Designing a minibinder against a DUF7684 protein

The target is a DUF7684 domain-containing protein from Pseudomonadota.

Target sequence: MAKCIVLRSTTPYSEEHEPLLRSVLDEQPSLFAVVGAKSQTWEDAMDWLCVHLRLGDAHSDRFCKTTSHTQETLEEVVAFAEEWCALRGLAKDIRVMEL

Starting binder: SKKKHLEKRKRKHLKRLPALASAKLKSAREKAKKGEASEKERLIAEKMTEEELKEVIKKAGEIVEKKDDLSPQEVLDKIAELMVEKVQN

Backbone model:
């Protein structure tokens, strides 16, 4: 299972994408990093999904940390995720998803 | 850089605090109506006033300003903790 998931998307998050975010959480990543001009919408949506899960279940372990990267290349964000893992003693196990 | 992304996340959490606090209060009230609230949630639902909510938001902001690398669930948990402390005093 990946420790970090990097999503590259050119489109903003919409409600039809909620199953994708849930599938990301099913992998139990430490970091969900999004690349693209509309990446903040994806970061927001994941953050709110995690909040809603916690509101509904005080013992929910379905959460991760999130970042958005509007002005960085995919390669720069993968390097960011590798460093993120290294600083936390995590394996550099990074999965890239594209939409 | 990493420091830029941490500051960006901090600012995002700060902007969200009113919405997060409102969501927690609404959730506690909904659970209380259904008879599904924990004891702490019931106290929040019964006793939290709008003035107290503003105080919780302000105090949560002071805490978020000082911490790096918070998850959204950690911010929510801190808000909930502050709400309980407020209504128990």
């Amino acid at each position: 299972m990946a420790k970090c998931i990097v999503l590259r998307s050119t489109t903003p998050y919409s409600e039809e994408h909620e199953p994708l975010l849930r599938s990301v959480l099913d992998e139990q990543p430490s970091l969900f990093a999004v690349v693209g001009a509309k990446s903040q919408t994806w970061e927001d949506a994941m953050d709110w999904l995690c909040v809603h899960l916690r509101l509904g279940d005080a013992h929910s372990d379905r959460f991760c940390k999130t970042t958005s990267h509007t002005q960085e290349t995919l390669e720069e964000v993968v390097a960011f995720a590798e460093e993120w893992c290294a600083l936390r003693g995590l394996a550099k196990d990074i999965r890239v998803m594209e939409l | 850089s990493k420091k830029k992304h941490l500051e960006k996340r901090k600012r995002k959490h700060l902007k969200r605090l009113p919405a997060l606090a409102s969501a927690k209060l609404k959730s506690a009230r909904e659970k209380a109506k259904k008879g599904e609230a924990s004891e702490k949630e019931r106290l929040i639902a019964e006793k939290m006033t709008e003035e107290e909510l503003k105080e919780v938001i302000k105090k949560a902001g002071e805490i978020v300003e000082k911490k790096d690398d918070l998850s959204p669930q950690e911010v929510l948990d801190k808000i909930a903790e502050l709400m309980v402390e407020k209504v128990q005093n």

Every structure and effect on binding described here is computed, not measured.

Problem: The binder's D77, in helix 4, forms a salt bridge with target R54. Compared with the starting design, the first incumbent, does the D77->W mutant have improved predicted binding?

Solution: No, predicted binding declines sharply. The mutant cannot be placed reliably on the target, so its contacts are unknown. Lost charge and added bulk may both contribute.

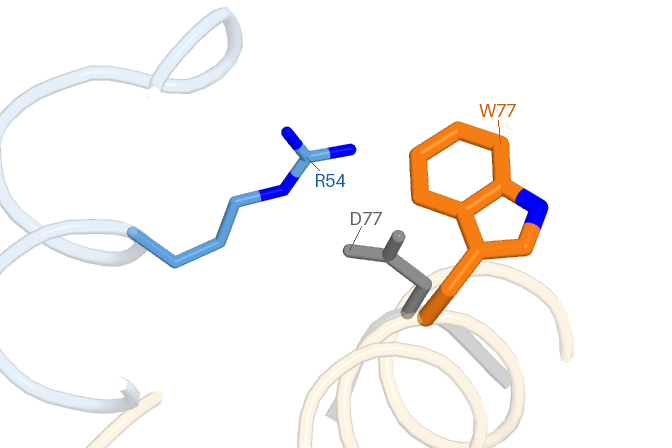
D77->W overlaid on the earlier design's pose near target R54, with the old side chain gray, the new one orange and target residues blue. In every panel, a dashed line is a polar contact in that particular model; a bond that most other predictions lack is treated as absent in the text.

Problem: Does D77->A, which puts a small side chain opposite target R54, weaken the modelled interaction?

Solution: Yes, the modelled interaction weakens greatly. Alanine hardly reaches R54. Since small and large replacements both fare badly, the salt bridge is probably what matters.

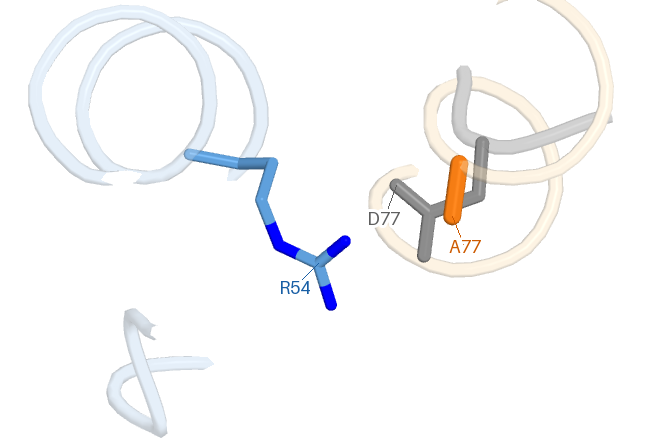
D77->A beside target R54.

Problem: The binder's K12, in helix 1, forms salt bridges with target E43 and D44. What is K12->R likely to do to binding?

Solution: Likely nothing, by the prediction, so lysine stays. Arginine keeps both bridges, rests against E43 and also pairs with target D47. Further charge pairing from this position apparently adds little.

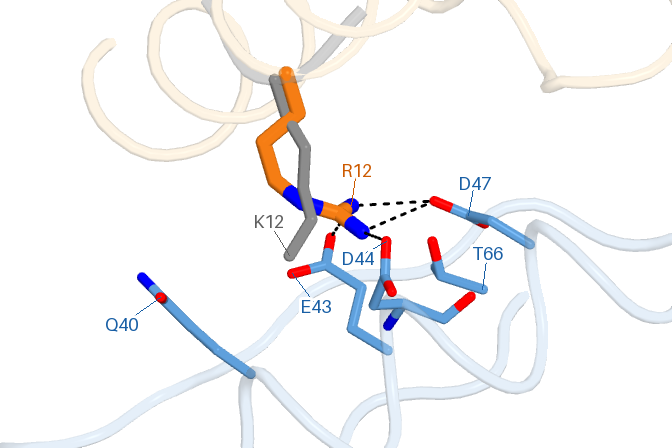
K12->R with target Q40, E43, D44, D47 and T66.

Problem: The binder's R9, in helix 1, hydrogen-bonds to the backbone of target T66. Is R9->K expected to make the binder stick better?

Solution: Yes, predicted binding improves, and this mutant becomes the incumbent. Lysine keeps the backbone bond, adds another hydrogen bond to T66 and forms salt bridges with target E43 and D47. The shorter side chain seems to position the same charge better among these acids.

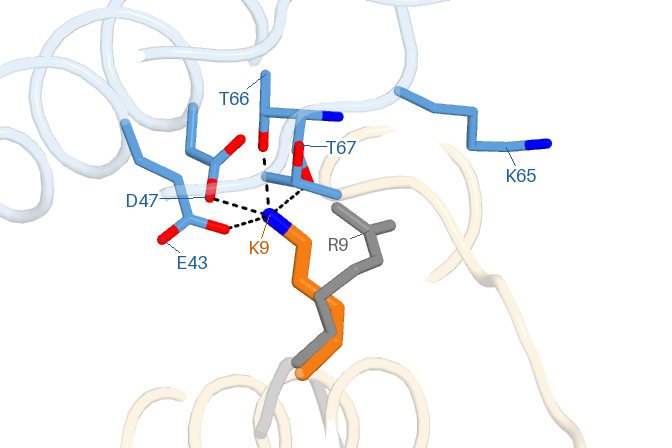
R9->K with target E43, D47, K65, T66 and T67.

Problem: The binder's K24, in helix 1, lies against target L55. Does K24->A improve or worsen predicted binding?

Solution: Neither; it looks neutral in the model, and the incumbent stays. Alanine only grazes L55, suggesting that the lysine's packing is dispensable.

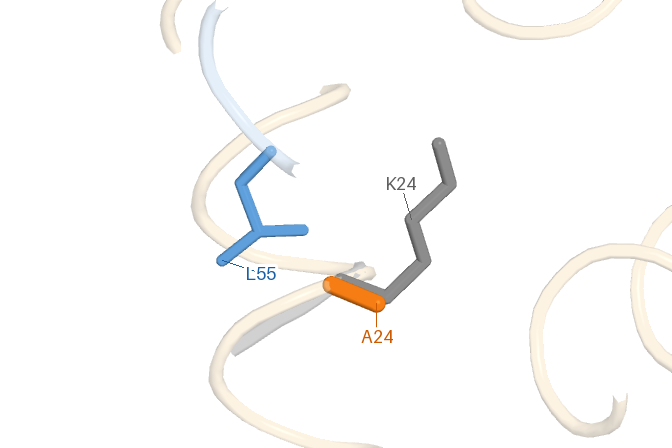
K24->A beside target L55.

Problem: The binder's K9 links target E43, D47 and T66. Is the K9->Y mutant predicted to bind better than the incumbent?

Solution: No, predicted binding declines. Tyrosine leans on T66 but gives up the lysine's salt bridges and hydrogen bonds. Binder K12 shifts from target D44 to D47 and T66, which apparently cannot make up for the missing charge.

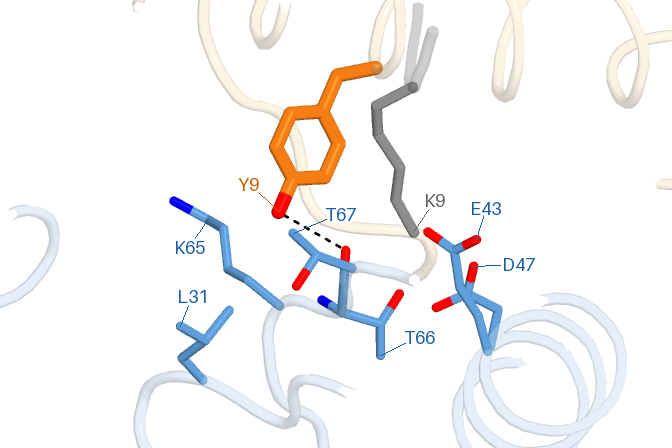
K9->Y with target L31, E43, D47, K65, T66 and T67.

Problem: The binder's Q73, in helix 4, sits against target R54 and F63. Does Q73->L weaken the modelled interaction?

Solution: No, the modelled interaction is essentially unaffected, and glutamine stays. Leucine keeps both contacts and reaches target C50 and V51, yet this wider nonpolar contact brings no evident benefit.

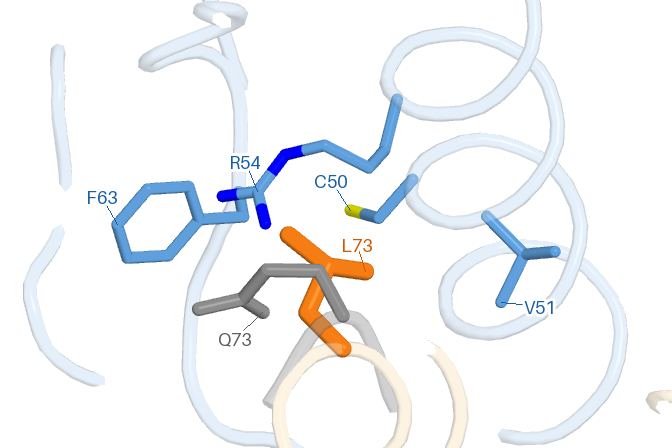
Q73->L with target C50, V51, R54 and F63.

Problem: The binder's L70, in a loop, only brushes target K65. What is L70->Y likely to do to binding?

Solution: Next to nothing is predicted, and the change is dropped. Tyrosine makes the same glancing contact, so this side chain probably contributes little to the interface.

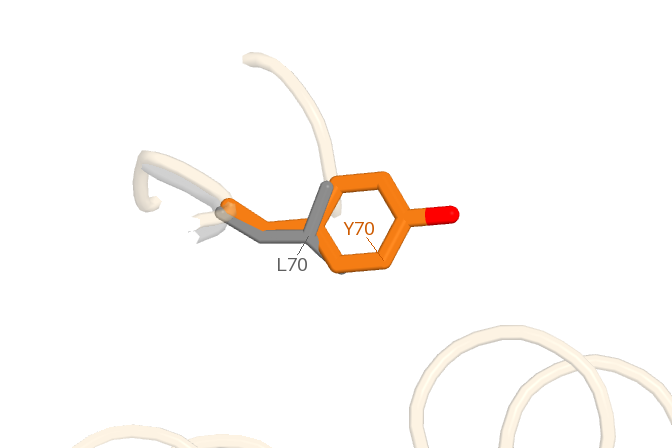
L70->Y, with no target residue near enough to be drawn.

Problem: The binder's H5, in helix 1, touches target F80, while its Q73 touches target R54 and F63. Is H5->Y/Q73->N expected to make the binder stick better?

Solution: No, predicted binding stays roughly where it is, and neither change is kept. Tyrosine meets target H69 and F80 and hydrogen-bonds to E72. Asparagine contacts target C50 and R54 and bonds to the V51 backbone, but leaves F63. Both changes could be neutral, or they could cancel.

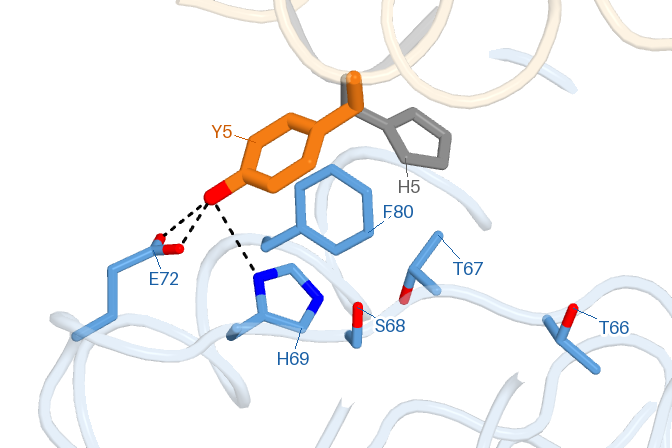
H5->Y with target T66, T67, S68, H69, E72 and F80.

Problem: The binder's L70 skims target K65, and its Q73 rests on target R54 and F63. Does L70->P/Q73->F improve or worsen predicted binding?

Solution: It worsens predicted binding. Proline makes no lasting target contact, while phenylalanine spreads over target C50, R54, S60, D61 and F63. Proline may strain the binder's loop, or the aromatic ring may crowd its site; this mutant cannot separate the two.

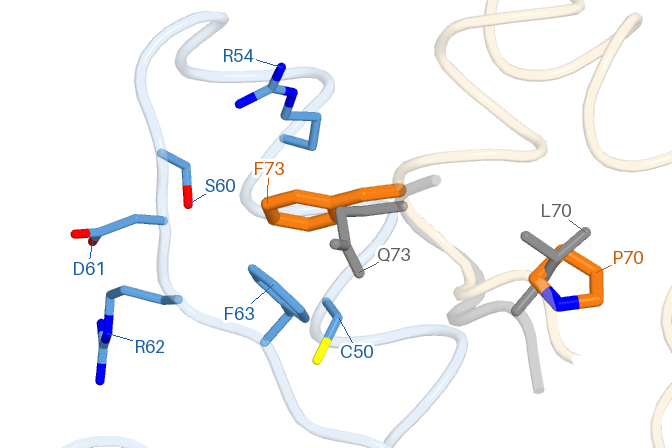
L70->P/Q73->F with target C50, R54, S60, D61, R62 and F63.

Problem: The binder's K2, early in helix 1, forms a salt bridge with target E83 and touches L87. Does K2->V improve on the incumbent's predicted binding?

Solution: Yes, predicted binding improves, and the incumbent now carries V2 alongside K9. Valine nestles against target F80, E83, W84 and L87. Covering this largely hydrophobic patch seems to outweigh losing both the salt bridge and the hydrogen bonds from binder K8 to target S68.

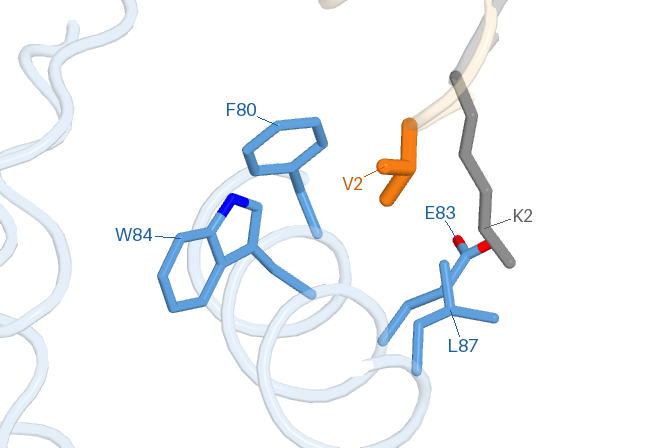
K2->V with target F80, E83, W84 and L87.

Problem: The binder's K12 still pairs with target E43 and D44. Does K12->M weaken the computed interaction?

Solution: No, the computed interaction is about the same, and the incumbent stands. Methionine loses the bridges but lies along E43, and binder K8 regains its bond to the target S68 backbone. The bridges may be worth little, or these contacts may offset their loss.

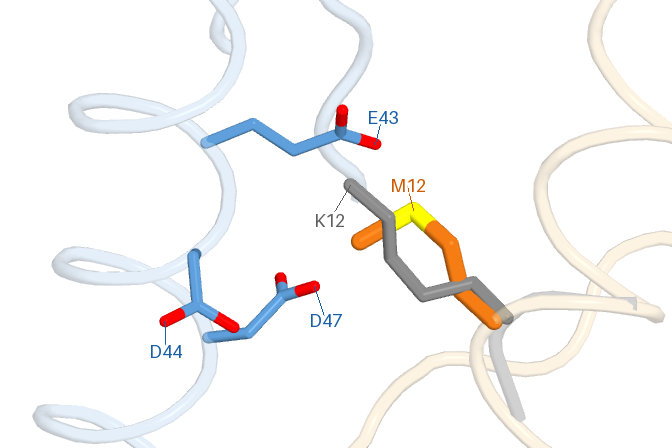
K12->M with target E43, D44 and D47.

Problem: The binder's N-terminal S1 makes only faint contact with target F80. What is S1->L likely to do to binding?

Solution: Likely diminish it, according to the model. Leucine settles against F80, binder K8 bonds to the target S68 backbone, and binder K12 packs against target E43. These added contacts do not explain the decline.

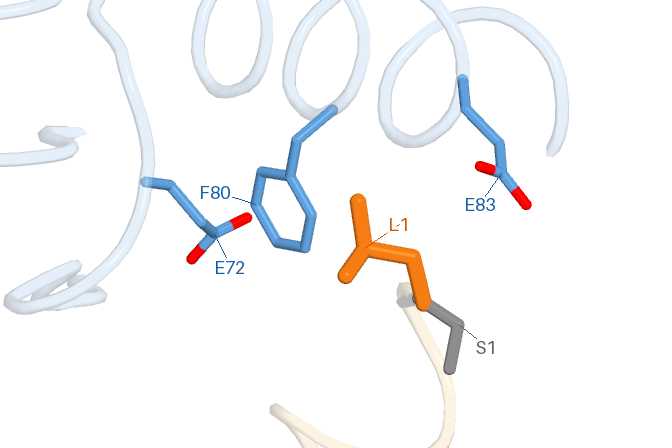
S1->L with target E72, F80 and E83.

Problem: The binder's R16, in helix 1, forms salt bridges with target D44 and D47 and lies against the latter. Is R16->P expected to make the binder stick better?

Solution: No, it makes predicted binding far worse. Proline loses both bridges and scarcely reaches target W48. New bridges from binder K12 to target D47 and from binder E74 to target K65 do not compensate. Proline also tends to break helices, so lost charge may be only part of the cause.

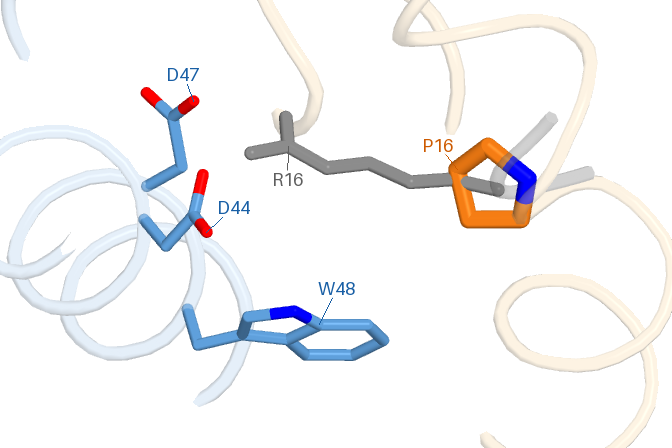
R16->P with target D44, D47 and W48.

Problem: In the binder's helix 4, P72 contacts target D47, and Q73 contacts target R54 and F63. Does P72->A/Q73->V improve or worsen predicted binding?

Solution: It improves predicted binding, and both changes enter the incumbent. Alanine stays against D47, valine adds target C50 to R54 and F63, and binder K8 bonds to the target S68 backbone again. Compact nonpolar side chains may seat this helix better, though neither change can be credited alone.

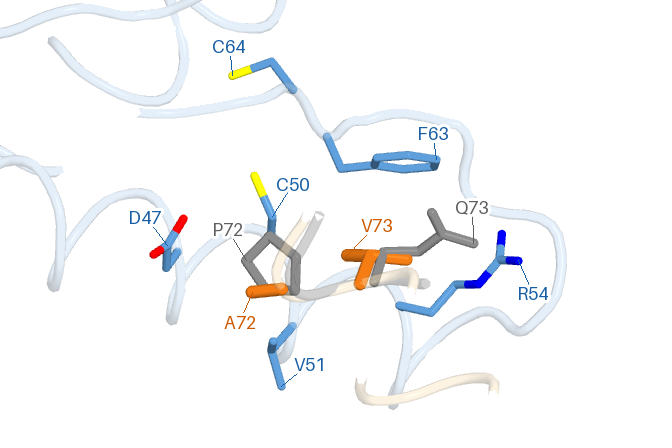
P72->A/Q73->V with target D47, C50, V51, R54, F63 and C64.

Problem: The binder's K12 rests on target E43 and pairs with both E43 and D44. Is the K12->L mutant predicted to bind better than the incumbent?

Solution: No, predicted binding is on a par, so lysine remains. Leucine loses the bridges and merely brushes target E43 and D47. With arginine and methionine also tolerated, charge here appears optional.

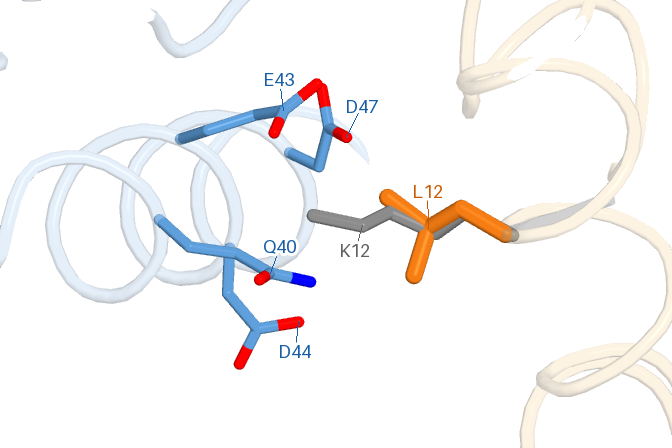
K12->L with target Q40, E43, D44 and D47.

The best design overall carries K2->V/R9->K/P72->A/Q73->V. Its interface is modelled with confidence, and its predicted binding is far better than that of the start.

Final binder: SVKKHLEKKKRKHLKRLPALASAKLKSAREKAKKGEASEKERLIAEKMTEEELKEVIKKAGEIVEKKDDLSAVEVLDKIAELMVEKVQN

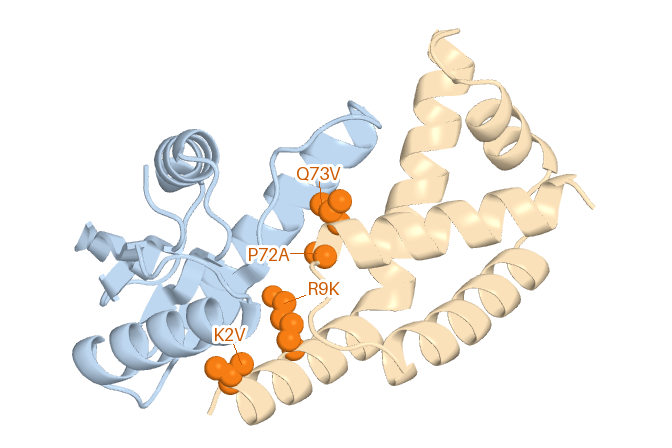
The final complex, with the target pale blue, the binder pale orange and side chains that differ from the start as orange spheres.

Against this target, the predictions favor well-placed complementary charges. In the binder, that means lysine at 9, facing target E43, D47 and T66, and aspartate at 77, facing target R54. Arginine at 16, facing target D44 and D47, also looks worth keeping, although it is compared only with proline.

The predictions also favor compact nonpolar side chains: valine at binder position 2 on the target's F80, W84 and L87 patch, and alanine at 72 together with valine at 73 against target D47, C50, R54 and F63. Binder positions 12 and 24 tolerate the replacements tried. The models disfavor removing the binder's acid at 77, as well as tyrosine at 9, proline at 16, leucine at 1, and proline at 70 combined with phenylalanine at 73. Extra contacts alone are a poor guide to predicted binding.